# Fitting a minibinder to a glutaredoxin surface

A surface that mixes oily and charged groups poses an awkward chemical problem. Burying its hydrocarbon is favorable, but any charge or backbone group covered along the way loses its water and needs a new partner. The site here was such a surface, on a glutaredoxin domain-containing protein from Eubacteriales, and the binder was a 69-residue miniprotein.

The target sequence: MKLIMYGTNACPDCVHAEEVLKDKNISYIYLDWTDSTANLKRFLKLRDHEPLFDEVKKEGKIGIPCFQLEDGTLTLDLDLVLAKVQP

The starting binder: QSKFVDDFDDEEQREFIESLFRLIIEVAIGSGNRTLAMQAIKAFRSYEDDNFEDVAKKLLKILLELIKQ

The predicted pose of the binder on its target:
């Protein structure tokens, strides 16, 4: 199952999410913004167009970590990710 | 290291810089960080004079500072 995580190691919540995923042996692709502008561009396109971020924008927040499940579902909720990817 | 800034065409570069700037301003205003908002405005206004890589790196650095607040 291919899980994608968008974020940056500068964000403590992203560091924590990685720790949880690794502790549970969940395989994922991490698109860290500091690795390339392409990673950041991909996140920005999501943030600009997906309704998931409407409330995030009103609160002046970024919206990371952001997760994309294999079926294309987007969520900011790590607990939902864990429920979906566990055997 | 040389792959950090991807080879975007001119329109992609503009879209990226505008979107990144918008994100930074939303977060800076939401957190009351006038100093970082002003730095982002200066970097964004310099885009026509500076190359894409320099502006993108400046804006990313400002965003990372906002995250650390």

The binder's first helix lay against the target's helical Thr37, Leu40, Lys41 and Leu44 and reached Ile62 in a loop, with salt bridges to Lys41, Arg47 and Asp48. Its N-terminal loop followed the target from Thr34 to Ala38, while its third helix met the target's Ala10, Cys11, Trp33, Thr34 and Ile62.

All the structures and binding outcomes below came from computer prediction, not from measurement. At each step a script changed the binder, and the variant was compared with the reference, meaning the best design up to that point.

Step 1. Phe16Leu, in the first helix, left predicted affinity about the same. The phenylalanine had rested against the target's Thr37, Leu40, Lys41 and Leu44, whereas the smaller leucine reached only Thr37 and Lys41. The salt bridge to Lys41 passed from the binder's Glu12 to its Glu15. The thinner packing carried no clear cost here, and the starting design remained the reference.

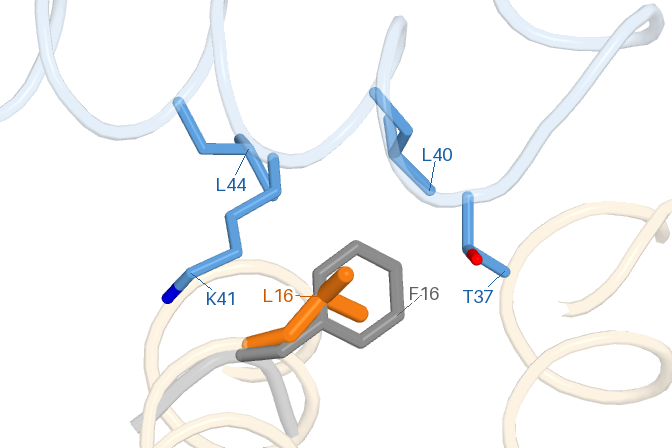
Phe16Leu beside target Thr37, Leu40, Lys41 and Leu44, with the old side chain gray, the new one orange and target residues blue, as in all the close-ups. Dashes in these pictures mark polar contacts in a single prediction; the discussion ignores those that don't recur across predictions.

Step 2. For Phe8Leu, in the N-terminal loop, the predicted effect was neutral. Leucine kept the contact with the target's Lys41 but gave up Thr37 and Ala38. The binder's Phe4 lost some packing too, while its Lys3 and Val5 formed backbone hydrogen bonds to the target's Thr37, which may have compensated. The change was not kept.

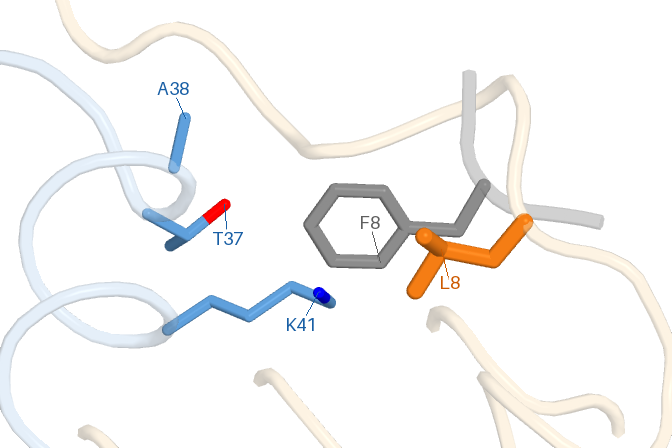
Phe8Leu with target Thr37, Ala38 and Lys41.

Step 3. Phe4Val/Glu48Thr/Leu60Met/Lys68Gln was predicted to strengthen binding. In the N-terminal loop, Val4 surrendered the phenylalanine's packing along target residues 34 to 37 but retained a backbone hydrogen bond to Thr37. In the third helix, Leu60 had only grazed the target, whereas the longer, flexible Met60 settled against its Thr37 and Leu40, and Gln68 picked up its Ala10. Binder position 48, in a loop, stayed clear of the interface. No single change could be credited, and all four went into the new reference.

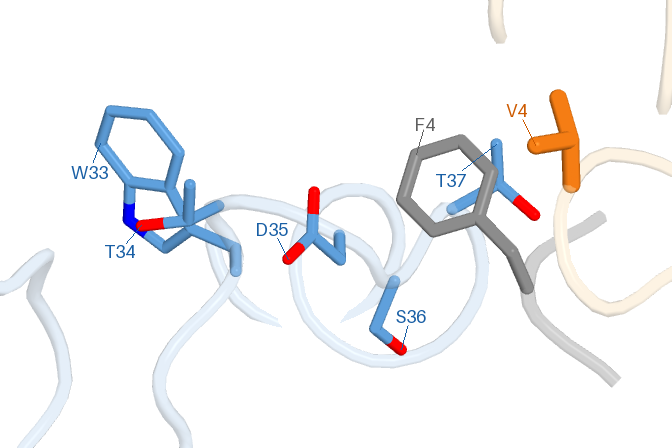
Phe4Val next to target Trp33, Thr34, Asp35, Ser36 and Thr37.

Step 4. Phe16Leu, tried on this reference, gave lower predicted affinity. Leucine touched the target's Thr37, Leu40 and Lys41 but fell short of Leu44. Glu15 again replaced Glu12 in the binder's salt bridge, and the recently gained contacts of Met60 with target Thr37 and Gln68 with target Ala10 disappeared. A change tolerated in one background had become costly in another, perhaps because the revised interface leaned more on the ring.

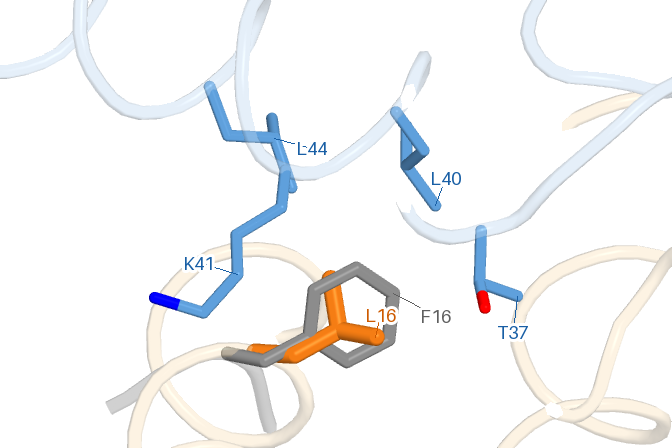
Phe16Leu among target Thr37, Leu40, Lys41 and Leu44.

Step 5. The predicted effect of Phe16Met was negative. Like leucine, methionine reached the target's Thr37, Leu40 and Lys41 and missed Leu44, while the binder's Met60 traded target Thr37 for Trp33. Greasiness alone seemed insufficient in this background, where a broad, flat ring covered the patch more fully than a flexible chain.

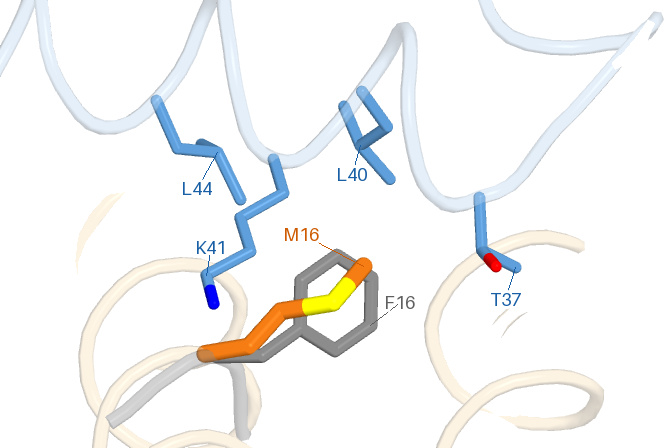
Phe16Met with target Thr37, Leu40, Lys41 and Leu44.

Step 6. Val27Trp, further along the first helix, was predicted to weaken binding greatly. Both side chains leaned on the target's Ile62, so the large indole found no additional partner, and the binder's Gln68 lost target Ala10. Those small differences hardly explained so large a drop, although crowding against the target loop was a plausible cause.

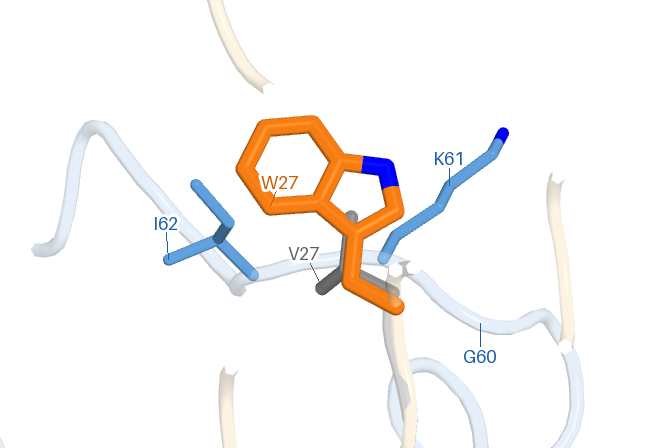
Val27Trp beside target Gly60, Lys61 and Ile62.

Step 7. With Val4Leu/Phe8Arg/Glu12Met/Glu26Asp, predicted affinity was lower. In the loop, Leu4 and Arg8 both lost hold of the target, removing a backbone hydrogen bond to its Thr37 and the ring's packing on Thr37, Ala38 and Lys41. In the first helix, uncharged Met12 could not form a salt bridge to the target's Lys41, though Asp26 kept the one to Arg47. Swapping in a cation and removing an acid near a lysine looked unfavorable, but the blame could not be divided.

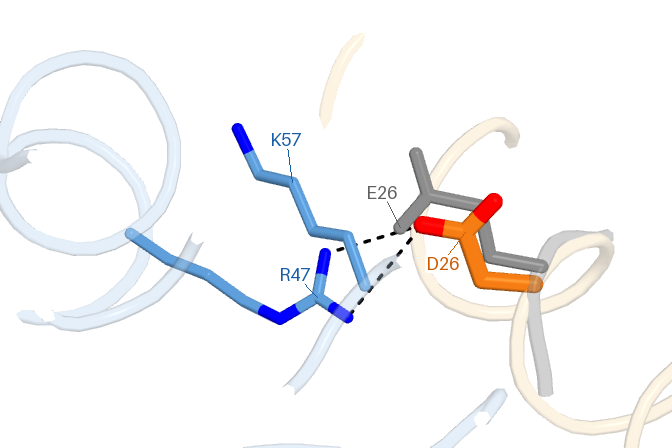
Glu26Asp with target Arg47 and Lys57.

Step 8. Val4Phe, restoring the original loop residue, had a strongly negative predicted effect. The ring touched only the target's Thr34, valine's backbone bond to Thr37 vanished, and the binder sat differently on the site. Its Phe8 slid from target Thr37 and Lys41 to Ser36, and its Glu12 ceded the salt bridge to Glu15. Since phenylalanine had packed extensively in the starting design, its fit apparently depended on the other changes from step 3.

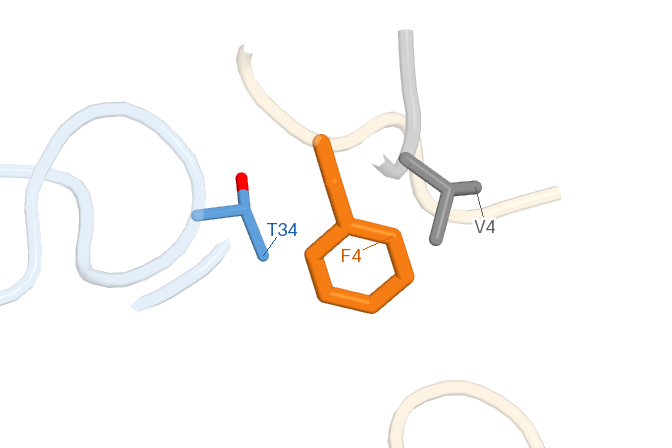
Val4Phe near target Thr34, with the old binder superimposed on the new pose.

Step 9. Phe8Leu/Phe16Leu/Ile29Lys/Leu63Ile was predicted to weaken binding. Leu8 merely brushed the target's Thr37 and Lys41, Leu16 missed Leu44, and the binder's Glu12 lost its salt bridge. In the third helix, Ile63 added target Ile62 to the existing Trp33 contact, while first-helix position 29 remained off the interface. The result agreed with step 4, where Phe16Leu alone had been unfavorable.

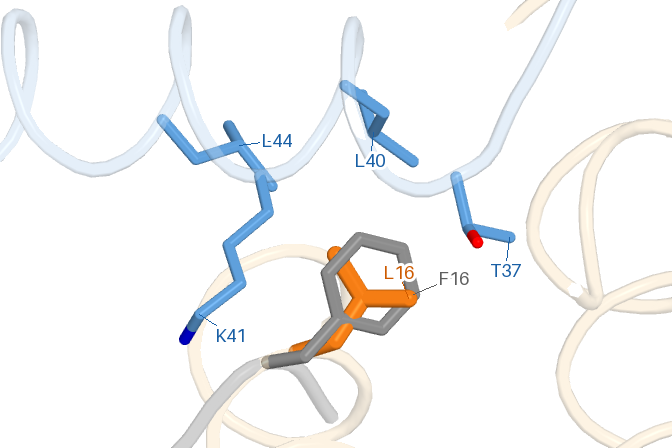
Phe16Leu against target Thr37, Leu40, Lys41 and Leu44.

Step 10. Predicted affinity was far lower with Phe16Gln. The amide hydrogen-bonded to the backbone of the target's Thr37 and the side chain still touched Lys41, but contact with Leu40 and Leu44 was gone. The binder's Phe8 also came away from target Thr37 and Lys41. A hydrogen bond seemed poor payment for lost hydrophobic cover, which would explain why glutamine fared worse than leucine or methionine.

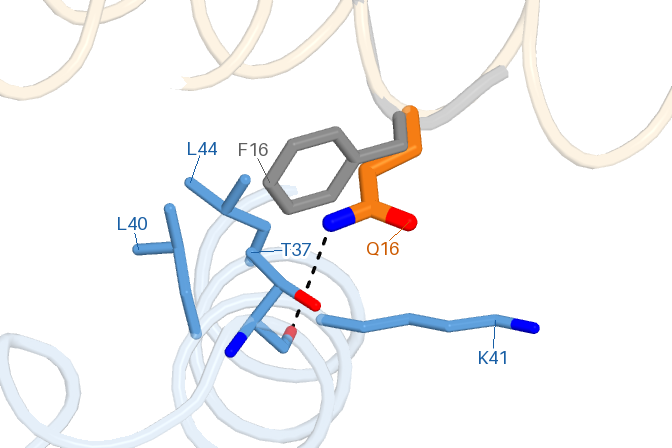
Phe16Gln with target Thr37, Leu40, Lys41 and Leu44.

Step 11. For Lys3Trp/Arg22Val/Gly30Tyr/Ile67His, the predicted effect was negative. Loop residue Trp3 spread along target residues 34 to 37 and hydrogen-bonded to the Trp33 backbone, where lysine had made little contact. In the first helix, Tyr30 reached the target's Glu59 and Gly60, but Val22 forfeited the salt bridge to Asp48. In the third, the more polar His67 kept target Cys11 and Ile62 and gained Ile64, but lost Ala10 and Trp33. The losses may have outweighed the gains, and any helpful change would have been masked.

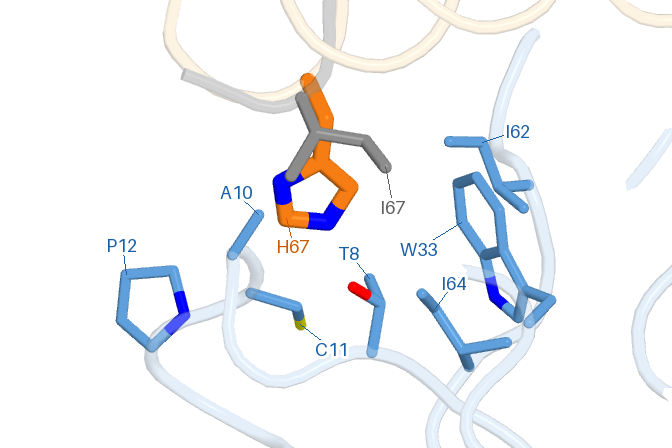
Ile67His among target Thr8, Ala10, Cys11, Pro12, Trp33, Ile62 and Ile64.

Step 12. Glu26Gln, in the first helix, made no appreciable difference to predicted affinity. The salt bridge to the target's Arg47 became a neutral hydrogen bond, glutamine also touched Lys57, and the binder's Val27 gained target Lys61. A polar partner appeared to be enough here, with or without a charge. The reference stayed as it was.

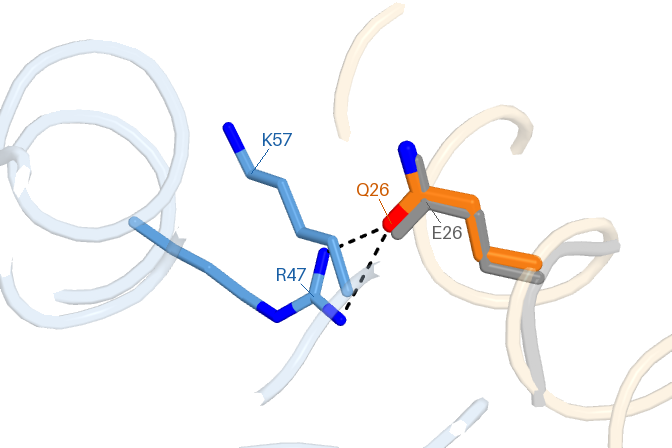
Glu26Gln beside target Arg47 and Lys57.

Step 13. Phe8Met/Phe16Leu/Lys42Glu/Leu63Ile was predicted to weaken binding sharply. Met8 made only glancing contact with the target, and Leu16 held its Leu40 and Lys41 without Thr37 or Leu44. Ile63 still met target Trp33, and position 42, in the second helix, had no partner before or after. Removing both rings was the likeliest cause, but the contacts did not clearly show why this fell further than step 9.

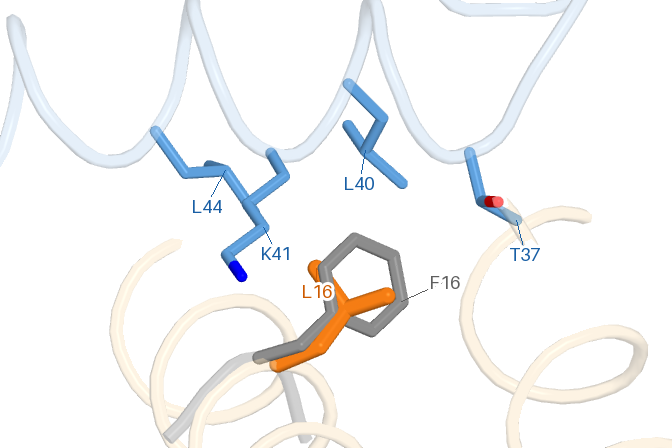
Phe16Leu next to target Thr37, Leu40, Lys41 and Leu44.

Step 14. The predicted effect of Val27His was strongly negative. Histidine preserved valine's contact with the target's Ile62 and even added a hydrogen bond to the Gly60 backbone, so the contacts did not account for the decline. Taken with the tryptophan result, it suggested that a ring was an awkward fit where compact valine had sat.

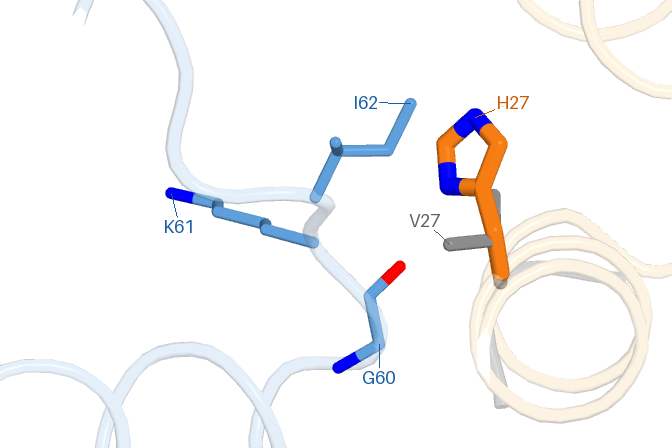
Val27His with target Gly60, Lys61 and Ile62.

Step 15. Phe8Tyr/Glu26Asp/Val27Tyr/Leu63Tyr gave much lower predicted affinity. Tyr8 hydrogen-bonded to the target's Thr37 backbone and kept Lys41, but no longer packed against Thr37 or Ala38. Asp26 and Tyr27 retained their predecessors' partners. Tyr63 added target Ile62 to Trp33, while the binder's nearby Ile67 lost target Cys11 and Trp33. Another ring at position 27 fitted the earlier pattern, though crowding in the third helix could also have contributed.

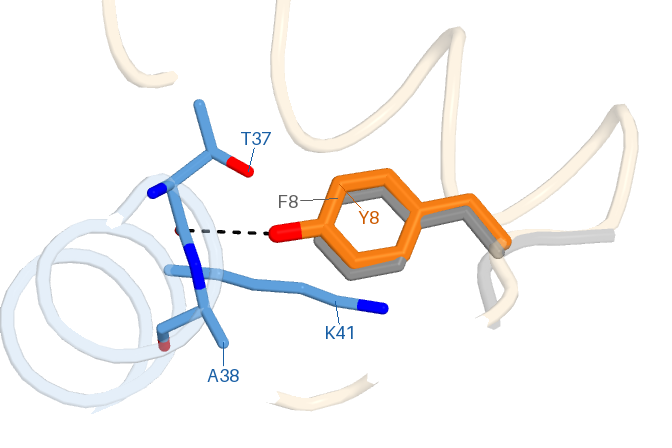
Phe8Tyr beside target Thr37, Ala38 and Lys41.

Step 16. Glu12Asp, in the first helix, was predicted to weaken binding severely. Glutamate had both lain against the target's Lys41 and paired with its charge. Aspartate, a methylene shorter, did neither and made a backbone hydrogen bond with Thr37 instead. The binder moved, and although its Glu15 took up the salt bridge, its Phe8 and Phe16 both lost target Lys41. Reach therefore seemed to matter, since the charge was unchanged.

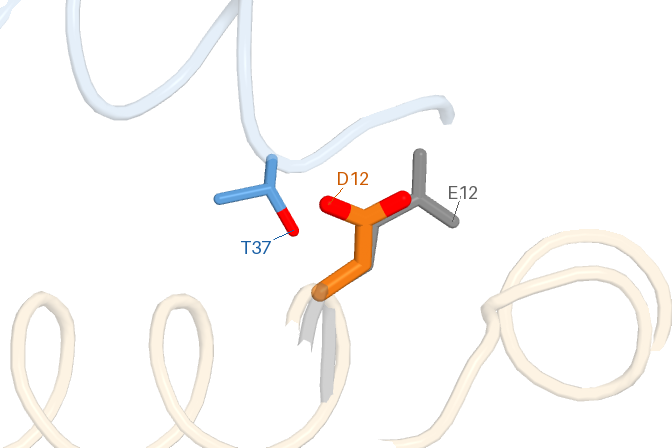
Glu12Asp near target Thr37, with the old binder overlaid on the new pose.

Step 17. With Glu12Arg/Arg22His/Leu23Glu/Glu26Arg, all in the first helix, predicted affinity was far lower. The binder could not be placed reliably, so no new contacts could be read. Arginines replaced the acids that had paired with the target's Lys41 and Arg47, histidine replaced the partner of its Asp48, and glutamate replaced a leucine nestled among its Leu44, Arg47 and Ile62. Charge repulsion and lost hydrophobic packing were both reasonable suspects.

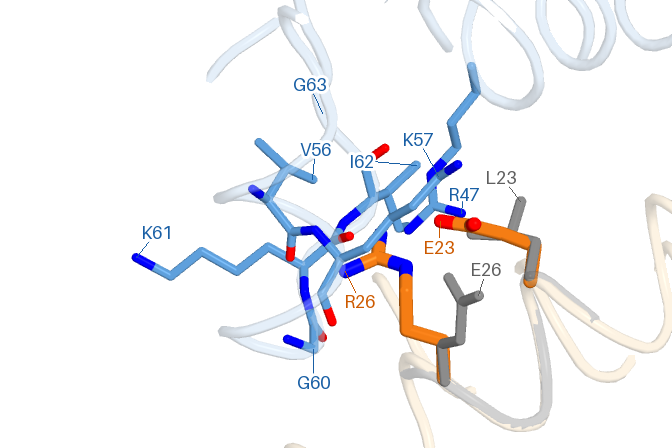
Leu23Glu/Glu26Arg overlaid on the earlier design's pose, with target Arg47, Val56, Lys57, Gly60, Lys61, Ile62 and Gly63.

Step 18. Lys3Leu, in the N-terminal loop, had a positive predicted effect. Lysine had only skimmed the target's Thr37, whereas leucine rested on Ser36. The binder's Val4 also gained Ser36 and a backbone-to-backbone hydrogen bond with the target's Asp35, although Met60 lost target Thr37. Leucine may have helped the two backbones lie together, as tryptophan appeared to in step 11. The change was kept.

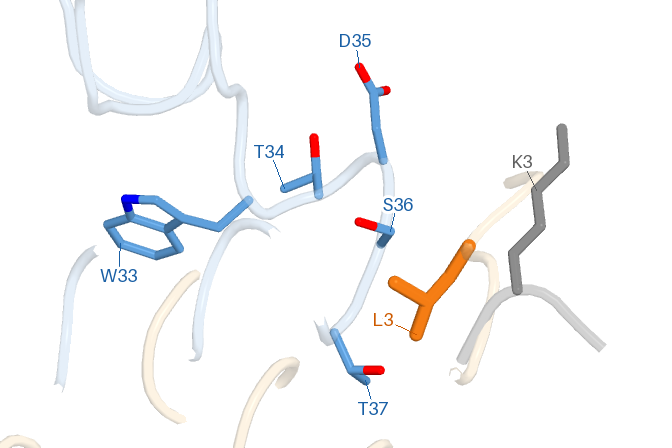
Lys3Leu with target Trp33, Thr34, Asp35, Ser36 and Thr37, the old binder superimposed on the new pose.

The best design overall was thus Lys3Leu/Phe4Val/Glu48Thr/Leu60Met/Lys68Gln, with higher predicted affinity than the start and a confidently modelled interface.

Its sequence: QSLVVDDFDDEEQREFIESLFRLIIEVAIGSGNRTLAMQAIKAFRSYTDDNFEDVAKKLMKILLELIQQ

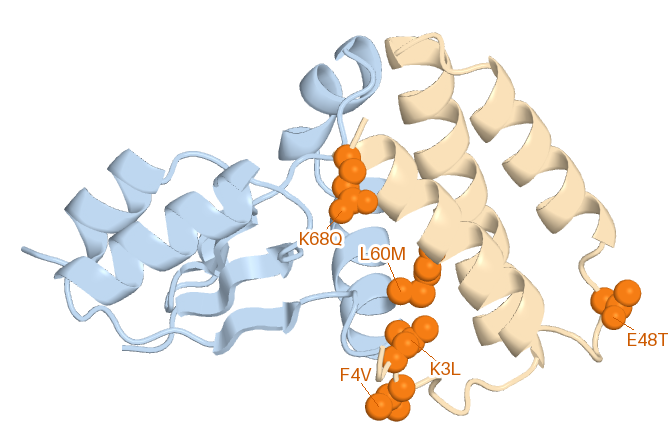
The final complex, with the target pale blue, the binder pale orange and side chains that differ from the start as orange spheres.

At the center of this site, the predictions favored an aromatic Phe16 on the binder, spanning the target's Thr37, Leu40, Lys41 and Leu44, with a full-length Glu12 paired to Lys41. They favored compact Val27 against the target's Ile62, and Leu3 and Val4 in a loop that hydrogen-bonded to the target backbone at Asp35 and Thr37. Binder position 26 accepted either an acid or an amide opposite the target's Arg47.

The evidence was softer elsewhere. Binder Phe8 tolerated leucine in the starting design, and Arg22, Leu23, Met60, Leu63, Ile67 and Gln68 were never tested singly. In the best model, Arg22 paired with the target's Asp48, Leu23 covered its Leu44 and Ile62, and the third helix laid mostly hydrophobic side chains over its Ala10, Cys11, Trp33 and Leu40.

In the improved background, the predictions argued against smaller or polar residues at binder position 16, rings at 27, phenylalanine at 4 and a shortened acid at 12, and more tentatively against cations facing the target's Lys41 and Arg47. They favored side chains of the right shape and reach, and an extra hydrogen bond did not make up for a poor fit.